Client: My target is a PhnB-like domain-containing protein from an Erysipelotrichaceae bacterium, possibly just one domain of it.

Target sequence: MIVPFMNFHGQCEEAVLYYQKIFNFTDPFFLKFAMVPNVPFAIPEDYGNKIMFTEFTIADQKVFACDVYPGMPSNVGQSVSLNVIHSSLDDIQSWFDALSKDGIVGMPIQATTWAPQYGSCTDKYGIVWQFSWNK

My starting minibinder: MSEEEREKLTEEDLEEYERKLVKALDEEVEAAKRAGLDSISQHDLAMAFGAMLDQLAERFPGVSRKEVFDFAVRAMQRALAREKERRRREGR

The predicted pose of the binder on its target:
């Protein structure tokens, strides 16, 4: 099993709550940097409320997320995309519409040679999503 | 069960998982030393915490994910407080 670990740079809590409204997963926990005193690495003073670790579930797949502290390079956009392969076309259409509403449509949901229905988009946090209906 | 009653986590449970957190952190520090690193990474520490949550969830399946998290945070805070007190008493 492969579990994605999504790296944000200060917007992790906002992004996860946004995904929760879309994917309707159960309330996640948010381990904040301020909750873990005396960690073995330096935490910036203004990062106490940022997310050291959280987890949630999308389409029965666990996902990890965090806010990487300042100074760490991040290039999340085009290097990795999340491909959701799912049996409910209604779910796929609802998720795609919600994610693309504040983002950019790549391919509108449509029949293709590789999937009966497929679409792609980039959300407002720069995460690339792909949806494949597998009937 | 309309007024869902949940199994309570006890003081003995807190002491047990306090020790598990300390052990997990020590093991990550040792692994970092063997790899030539100065300290464990944020992601490595997150995995240690996630493993503790999973163990608690397996042990207490009637307790919600949020309650397991709150308990784990209390265990972690308690472990750090005990370590600070132990260092003070030893006087180094």

What is the site like?

Consultant: It is largely hydrophobic. The binder's second and third helices meet target Phe5 and Phe64 on strands and Phe29, Leu31, Val36, Phe41, Met52 and Phe53 in loops, with charged Glu55 and Lys62 nearby. All structures and binding effects here are computed predictions; none is measured.

Client: What does p.Leu53Phe do in the binder, where Leu53 rests on target Phe29?

Consultant: Predicted binding is essentially unchanged, so the starting design stays the current lead. The new ring also rests on Phe29, which apparently accepts either hydrophobic partner.

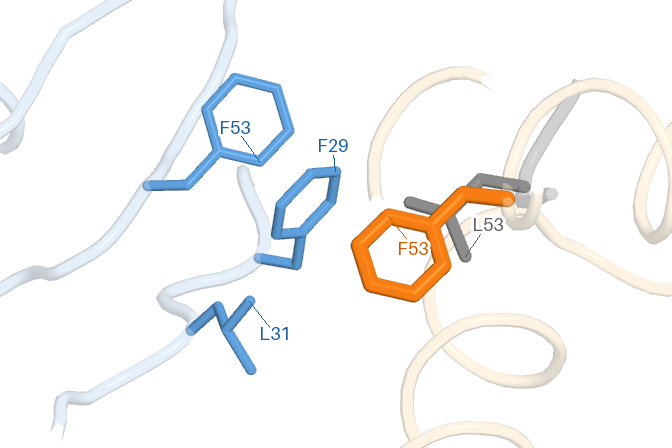
Close-up of p.Leu53Phe by target Phe29, Leu31 and Phe53, with the old side chain gray, the new one orange and target residues blue. The close-ups each come from a single predicted structure, whose polar contacts are dashed; the text counts only contacts that most of the models share.

Client: And p.Met76Leu? Met76, in helix 3, touches target Val36.

Consultant: Predicted binding is greatly improved, and this becomes the current lead. Leucine keeps that contact, binder Leu80 joins it on Val36, and binder Asp54 gains a salt bridge to target Lys62. Branched leucine may settle the helix, but the contacts don't clearly explain so large a gain.

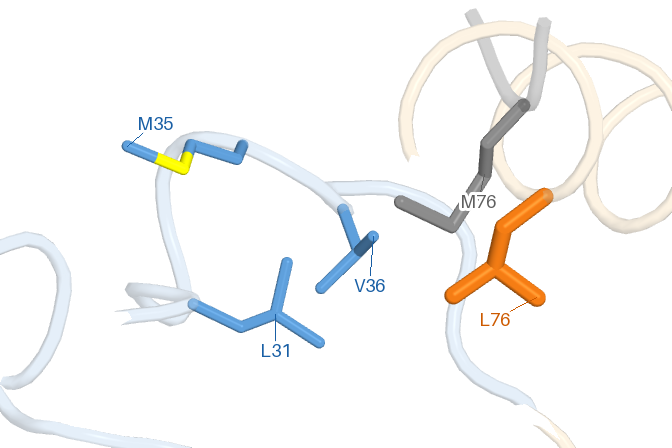
The p.Met76Leu mutation beside target Leu31, Met35 and Val36.

Client: Binder Phe49 lies against target Leu31 and Phe53. What about p.Phe49Met?

Consultant: Predicted binding is sharply reduced. Methionine reaches the same partners, so I infer that a broad, rigid hydrophobic ring fills this space better than a flexible chain.

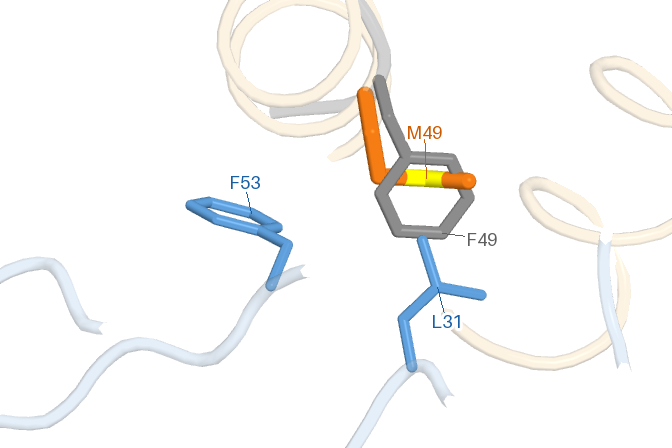
The p.Phe49Met mutation with target Leu31 and Phe53.

Client: Suppose p.Phe49His comes with p.Gln42Ser? Gln42 touches target Phe33 and Phe41 and hydrogen-bonds to the backbone of Met52 and Asp67.

Consultant: The pair leaves predicted binding greatly reduced. The pose shifts, short Ser42 retains only target Phe33, and His49 trades target Phe53 for Val36 and Met52. Lost hydrogen bonds and a more polar ring could both contribute.

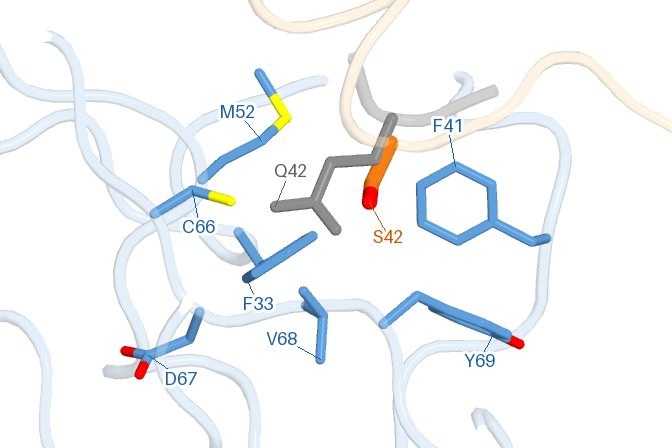
The p.Gln42Ser mutation among target Phe33, Phe41, Met52 and Asp67.

Client: How about p.Ser41Leu with p.Asp54Arg? Ser41 grazes target Phe41, while Asp54 pairs with Lys62 but sits near the similarly charged Glu55.

Consultant: Predicted binding is about the same, so the current lead stands. Leu41 finds no stable partner, and Arg54 only brushes target Phe64. Losing the salt bridge may be offset by relieving the repulsion.

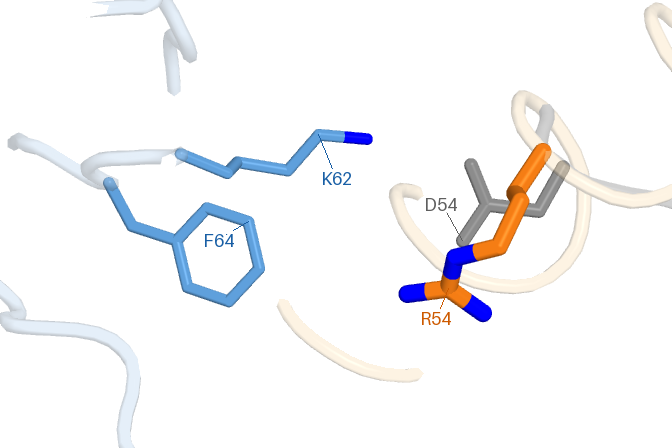
The p.Asp54Arg mutation near target Lys62 and Phe64.

Client: What of p.Gly50Arg with p.Leu80Asn? Gly50 hardly reaches target Phe53, and Leu80 covers Val36, Asn38 and Val39.

Consultant: Here predicted binding is reduced. Arg50 meets target Phe53 and Phe64 and forms a salt bridge with Glu55. Asn80 touches Pro37 and hydrogen-bonds to Asn38, but leaves both valines. The new polar bonds may not repay the lost hydrophobic packing, though neither mutation is isolated.

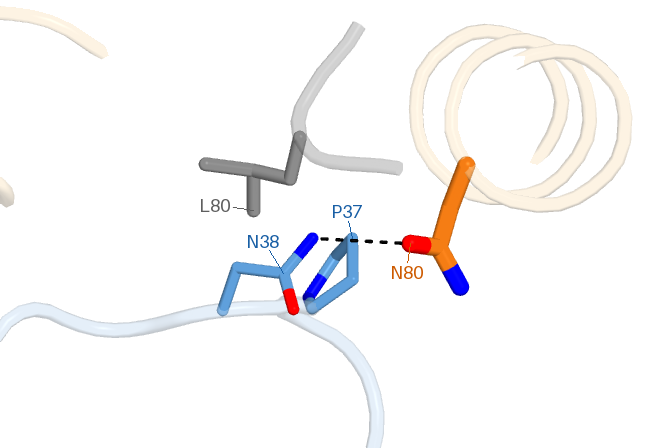
The p.Leu80Asn mutation by target Pro37 and Asn38, with the old binder superimposed on the new pose.

Client: Take p.Leu76Ala with p.Gln77Tyr. Leu76 contacts target Val36, and Gln77 hydrogen-bonds to the backbone of Met35.

Consultant: Predicted binding is reduced by a wide margin. Ala76 no longer holds Val36, and Tyr77 leans on Met35 without the hydrogen bond. Either loss could loosen the grip on this stretch.

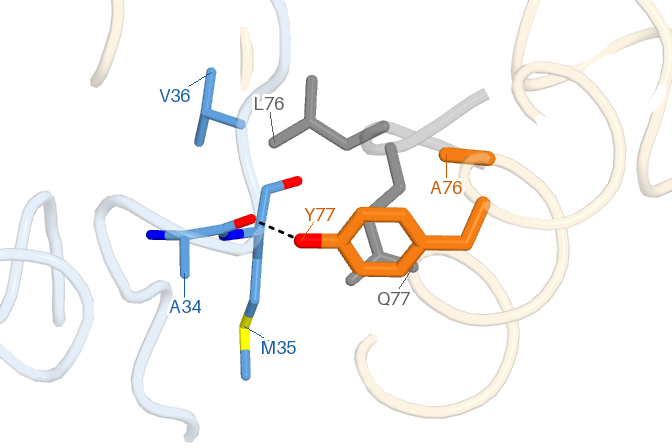
The p.Leu76Ala and p.Gln77Tyr mutations by target Met35 and Val36, with the old binder superimposed on the new pose.

Client: What happens with p.Ala46Gly and p.Leu80Tyr? Ala46 nestles against target Phe5 and Phe53, and Leu80 against Val36, Asn38 and Val39.

Consultant: Together they leave predicted binding much reduced. Gly46 only skims target Met52 and Phe53, while Tyr80 sits on Pro37 and Asn38, off the valines. Glycine removes a snug methyl group and tends to destabilize helices, but tyrosine may share the blame.

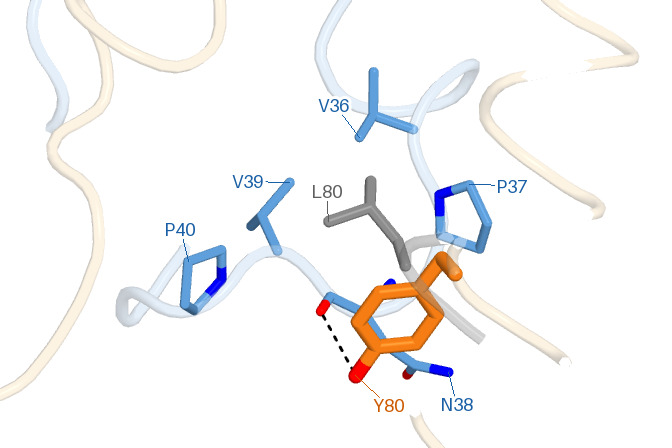
The p.Leu80Tyr mutation beside the target loop from Val36 to Pro40.

Client: And p.Leu45Arg with p.Met47Leu? Leu45 touches target Val39, Phe41 and Met52, and Met47 touches Phe5 and Phe64.

Consultant: Predicted binding is heavily reduced. Leu47 keeps both partners, whereas Arg45 keeps only Met52. A charge in that hydrophobic cluster is the likelier culprit, although the effects can't be separated.

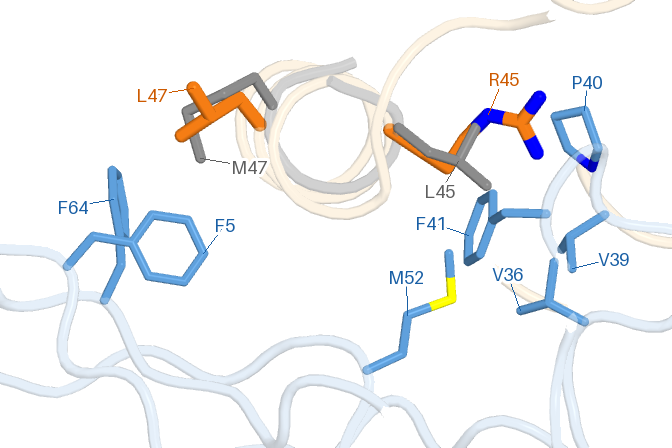
The p.Leu45Arg and p.Met47Leu mutations among target Phe5, Val39, Phe41, Met52 and Phe64.

Client: What does p.Asp54Leu do alone, given Asp54's position between target Lys62 and Glu55?

Consultant: It leaves predicted binding effectively unchanged, and isn't kept. Leu54 makes no lasting contact. As with arginine, attraction and repulsion vanish together, suggesting that aspartate offers little net benefit.

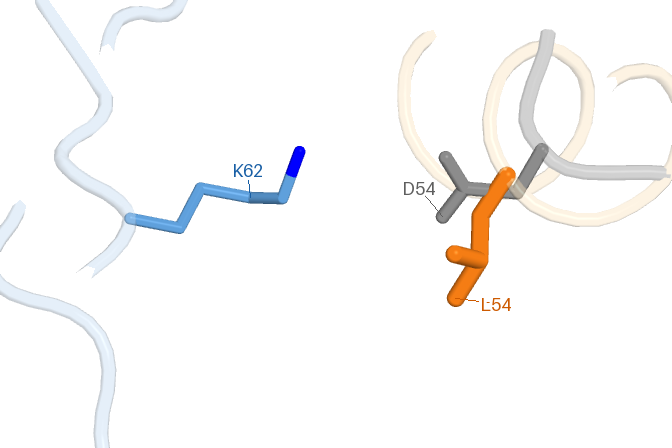
The p.Asp54Leu mutation near target Lys62.

Client: What about p.Glu5Pro with p.Glu83Leu? Neither glutamate, in the opening loop or helix 3, consistently touches the target.

Consultant: Predicted binding is improved, and both mutations join Leu76 in the current lead. Neither new residue has a steady target contact, though binder His43 gains target Met72 and binder Val73 gains target Leu31. The effect seems indirect, perhaps through binder shape or lower negative charge, and I can't credit either mutation alone.

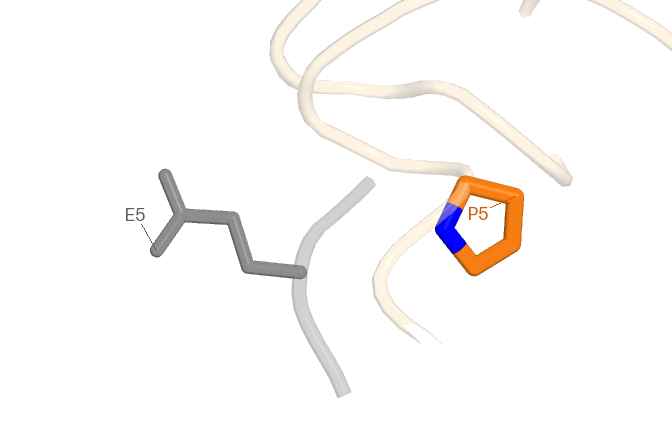
The p.Glu5Pro mutation, with the old binder superimposed on the new pose and no target residue close enough to draw.

Client: Binder Ala81 just brushes target Asn38. How does p.Ala81Lys fare?

Consultant: Predicted binding is practically unchanged, so alanine stays. Lysine also only brushes Asn38, probably pointing mostly into solvent.

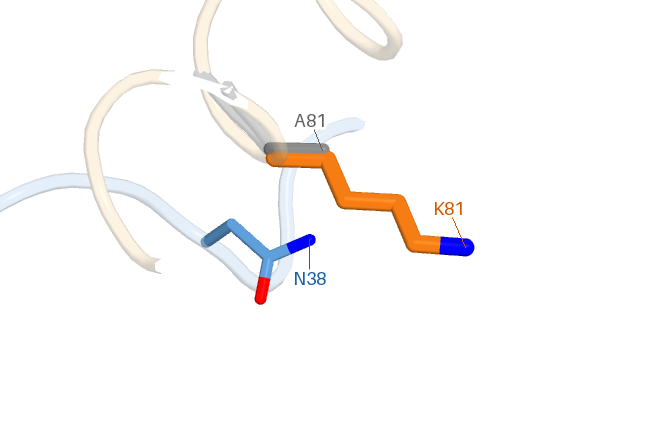
The p.Ala81Lys mutation beside target Asn38.

Client: And p.Leu80Tyr by itself, with Leu80 still on target Val36, Asn38 and Val39?

Consultant: On its own, it gives reduced predicted binding. Tyrosine keeps those partners and adds Pro40, but binder Ile40 loses target Pro40 and binder Leu45 loses target Val39. The bulky ring seems to displace its neighbors, so touching more residues needn't mean a better fit.

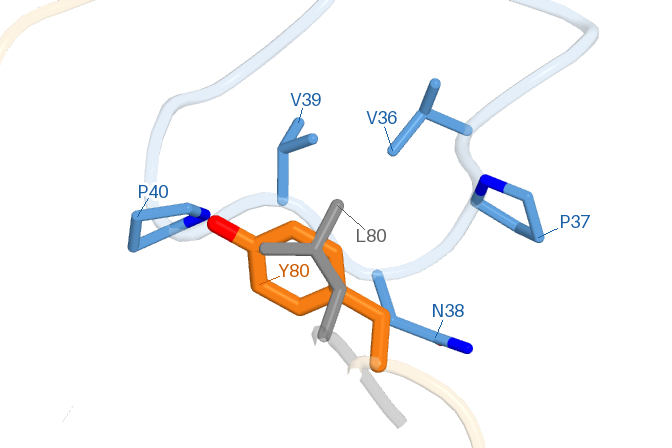
The p.Leu80Tyr mutation against target Val36, Asn38, Val39 and Pro40.

Client: Consider p.Ser2Pro with p.Lys66Arg. Ser2 has no regular target contact, and Lys66 lies on target Phe29.

Consultant: Predicted binding is much the same, and neither is carried forward. Pro2 also lacks a partner, while Arg66 stays on Phe29, where either long side chain can presumably lie across the ring.

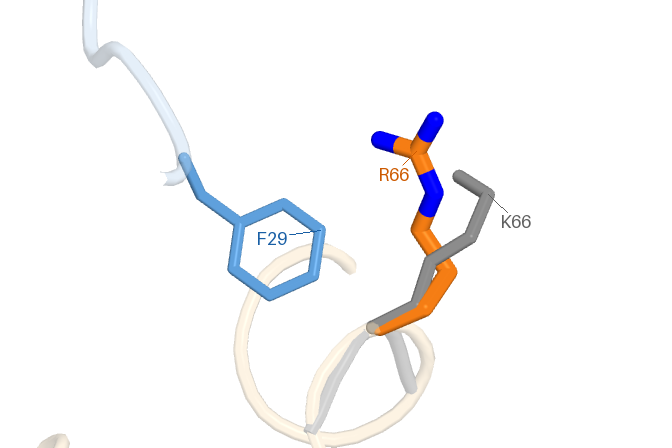
The p.Lys66Arg mutation against target Phe29.

Client: What about p.Arg87Tyr, where Arg87 scarcely reaches target Pro40?

Consultant: Predicted binding is again about unchanged, as is the current lead. Tyrosine finds no stable contact, so this end of helix 3 probably contributes little directly.

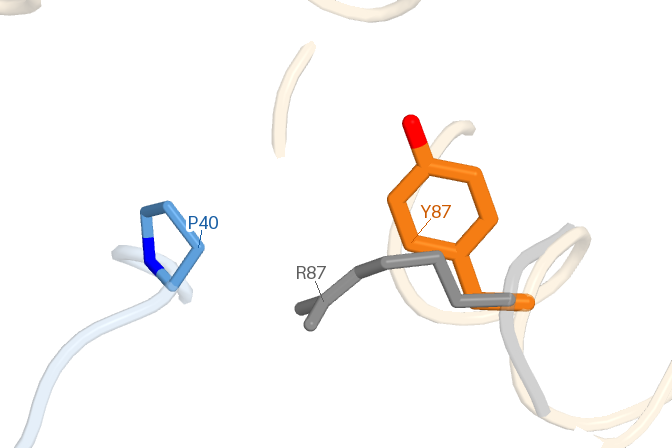
The p.Arg87Tyr mutation near target Pro40.

Client: And p.Lys20Ile with p.Leu76Met? Lys20, in helix 1, has no steady target contact, while Leu76 sits on target Val36.

Consultant: This variant leaves predicted binding roughly unchanged, and isn't adopted. Ile20 has no partner either, and Met76 only grazes Val36. The contacts don't explain why restoring methionine costs so little. Ile20 or the two glutamate replacements may compensate, so leucine's advantage could depend on context.

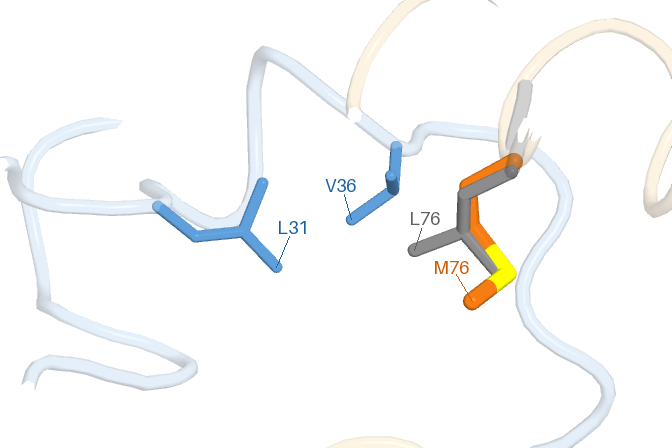
The p.Leu76Met mutation by target Leu31 and Val36.

Client: Which design is best overall?

Consultant: The one carrying p.Glu5Pro, p.Met76Leu and p.Glu83Leu. Its modelled interface is confident, and predicted binding is greatly improved over the start.

Its sequence: MSEEPREKLTEEDLEEYERKLVKALDEEVEAAKRAGLDSISQHDLAMAFGAMLDQLAERFPGVSRKEVFDFAVRALQRALARLKERRRREGR

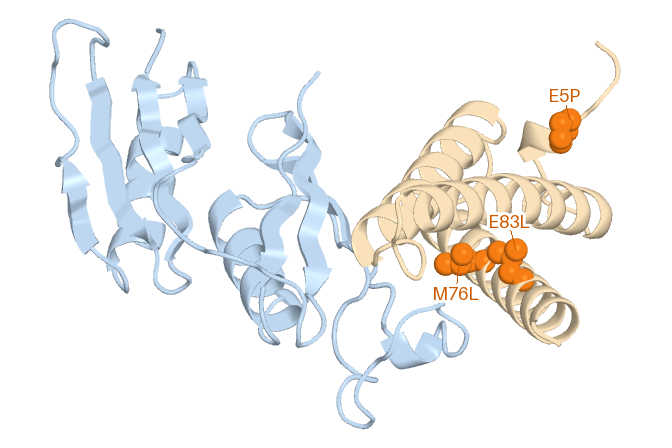
The whole final complex, with the target pale blue, the binder pale orange and side chains that differ from the start as orange spheres.

Client: So what does this target want from a binder?

Consultant: The predictions favor well-fitted hydrophobic side chains, supported by hydrogen bonds to the target's backbone. In helix 2, the clearest case is Phe49 against target Leu31 and Phe53. Paired mutations also support keeping Gln42 for its reach to the backbone, Leu45 for the hydrophobic cluster, and small Ala46 against target Phe5 and Phe53.

In helix 3, they favor leucines at 76 and 80 around target Val36, though methionine at 76 can be tolerated, with Gln77 bonding to the backbone of target Met35. Pro5 and Leu83 help as a pair, apparently indirectly, while binder positions 53, 54, 66, 81 and 87 accept the substitutions tried.

The predictions argue against methionine at 49 and tyrosine at 80. Less certainly, avoid shrinking 42, 46 or 76, or giving up hydrophobic packing at 45, 49 or 80 for polar or charged side chains.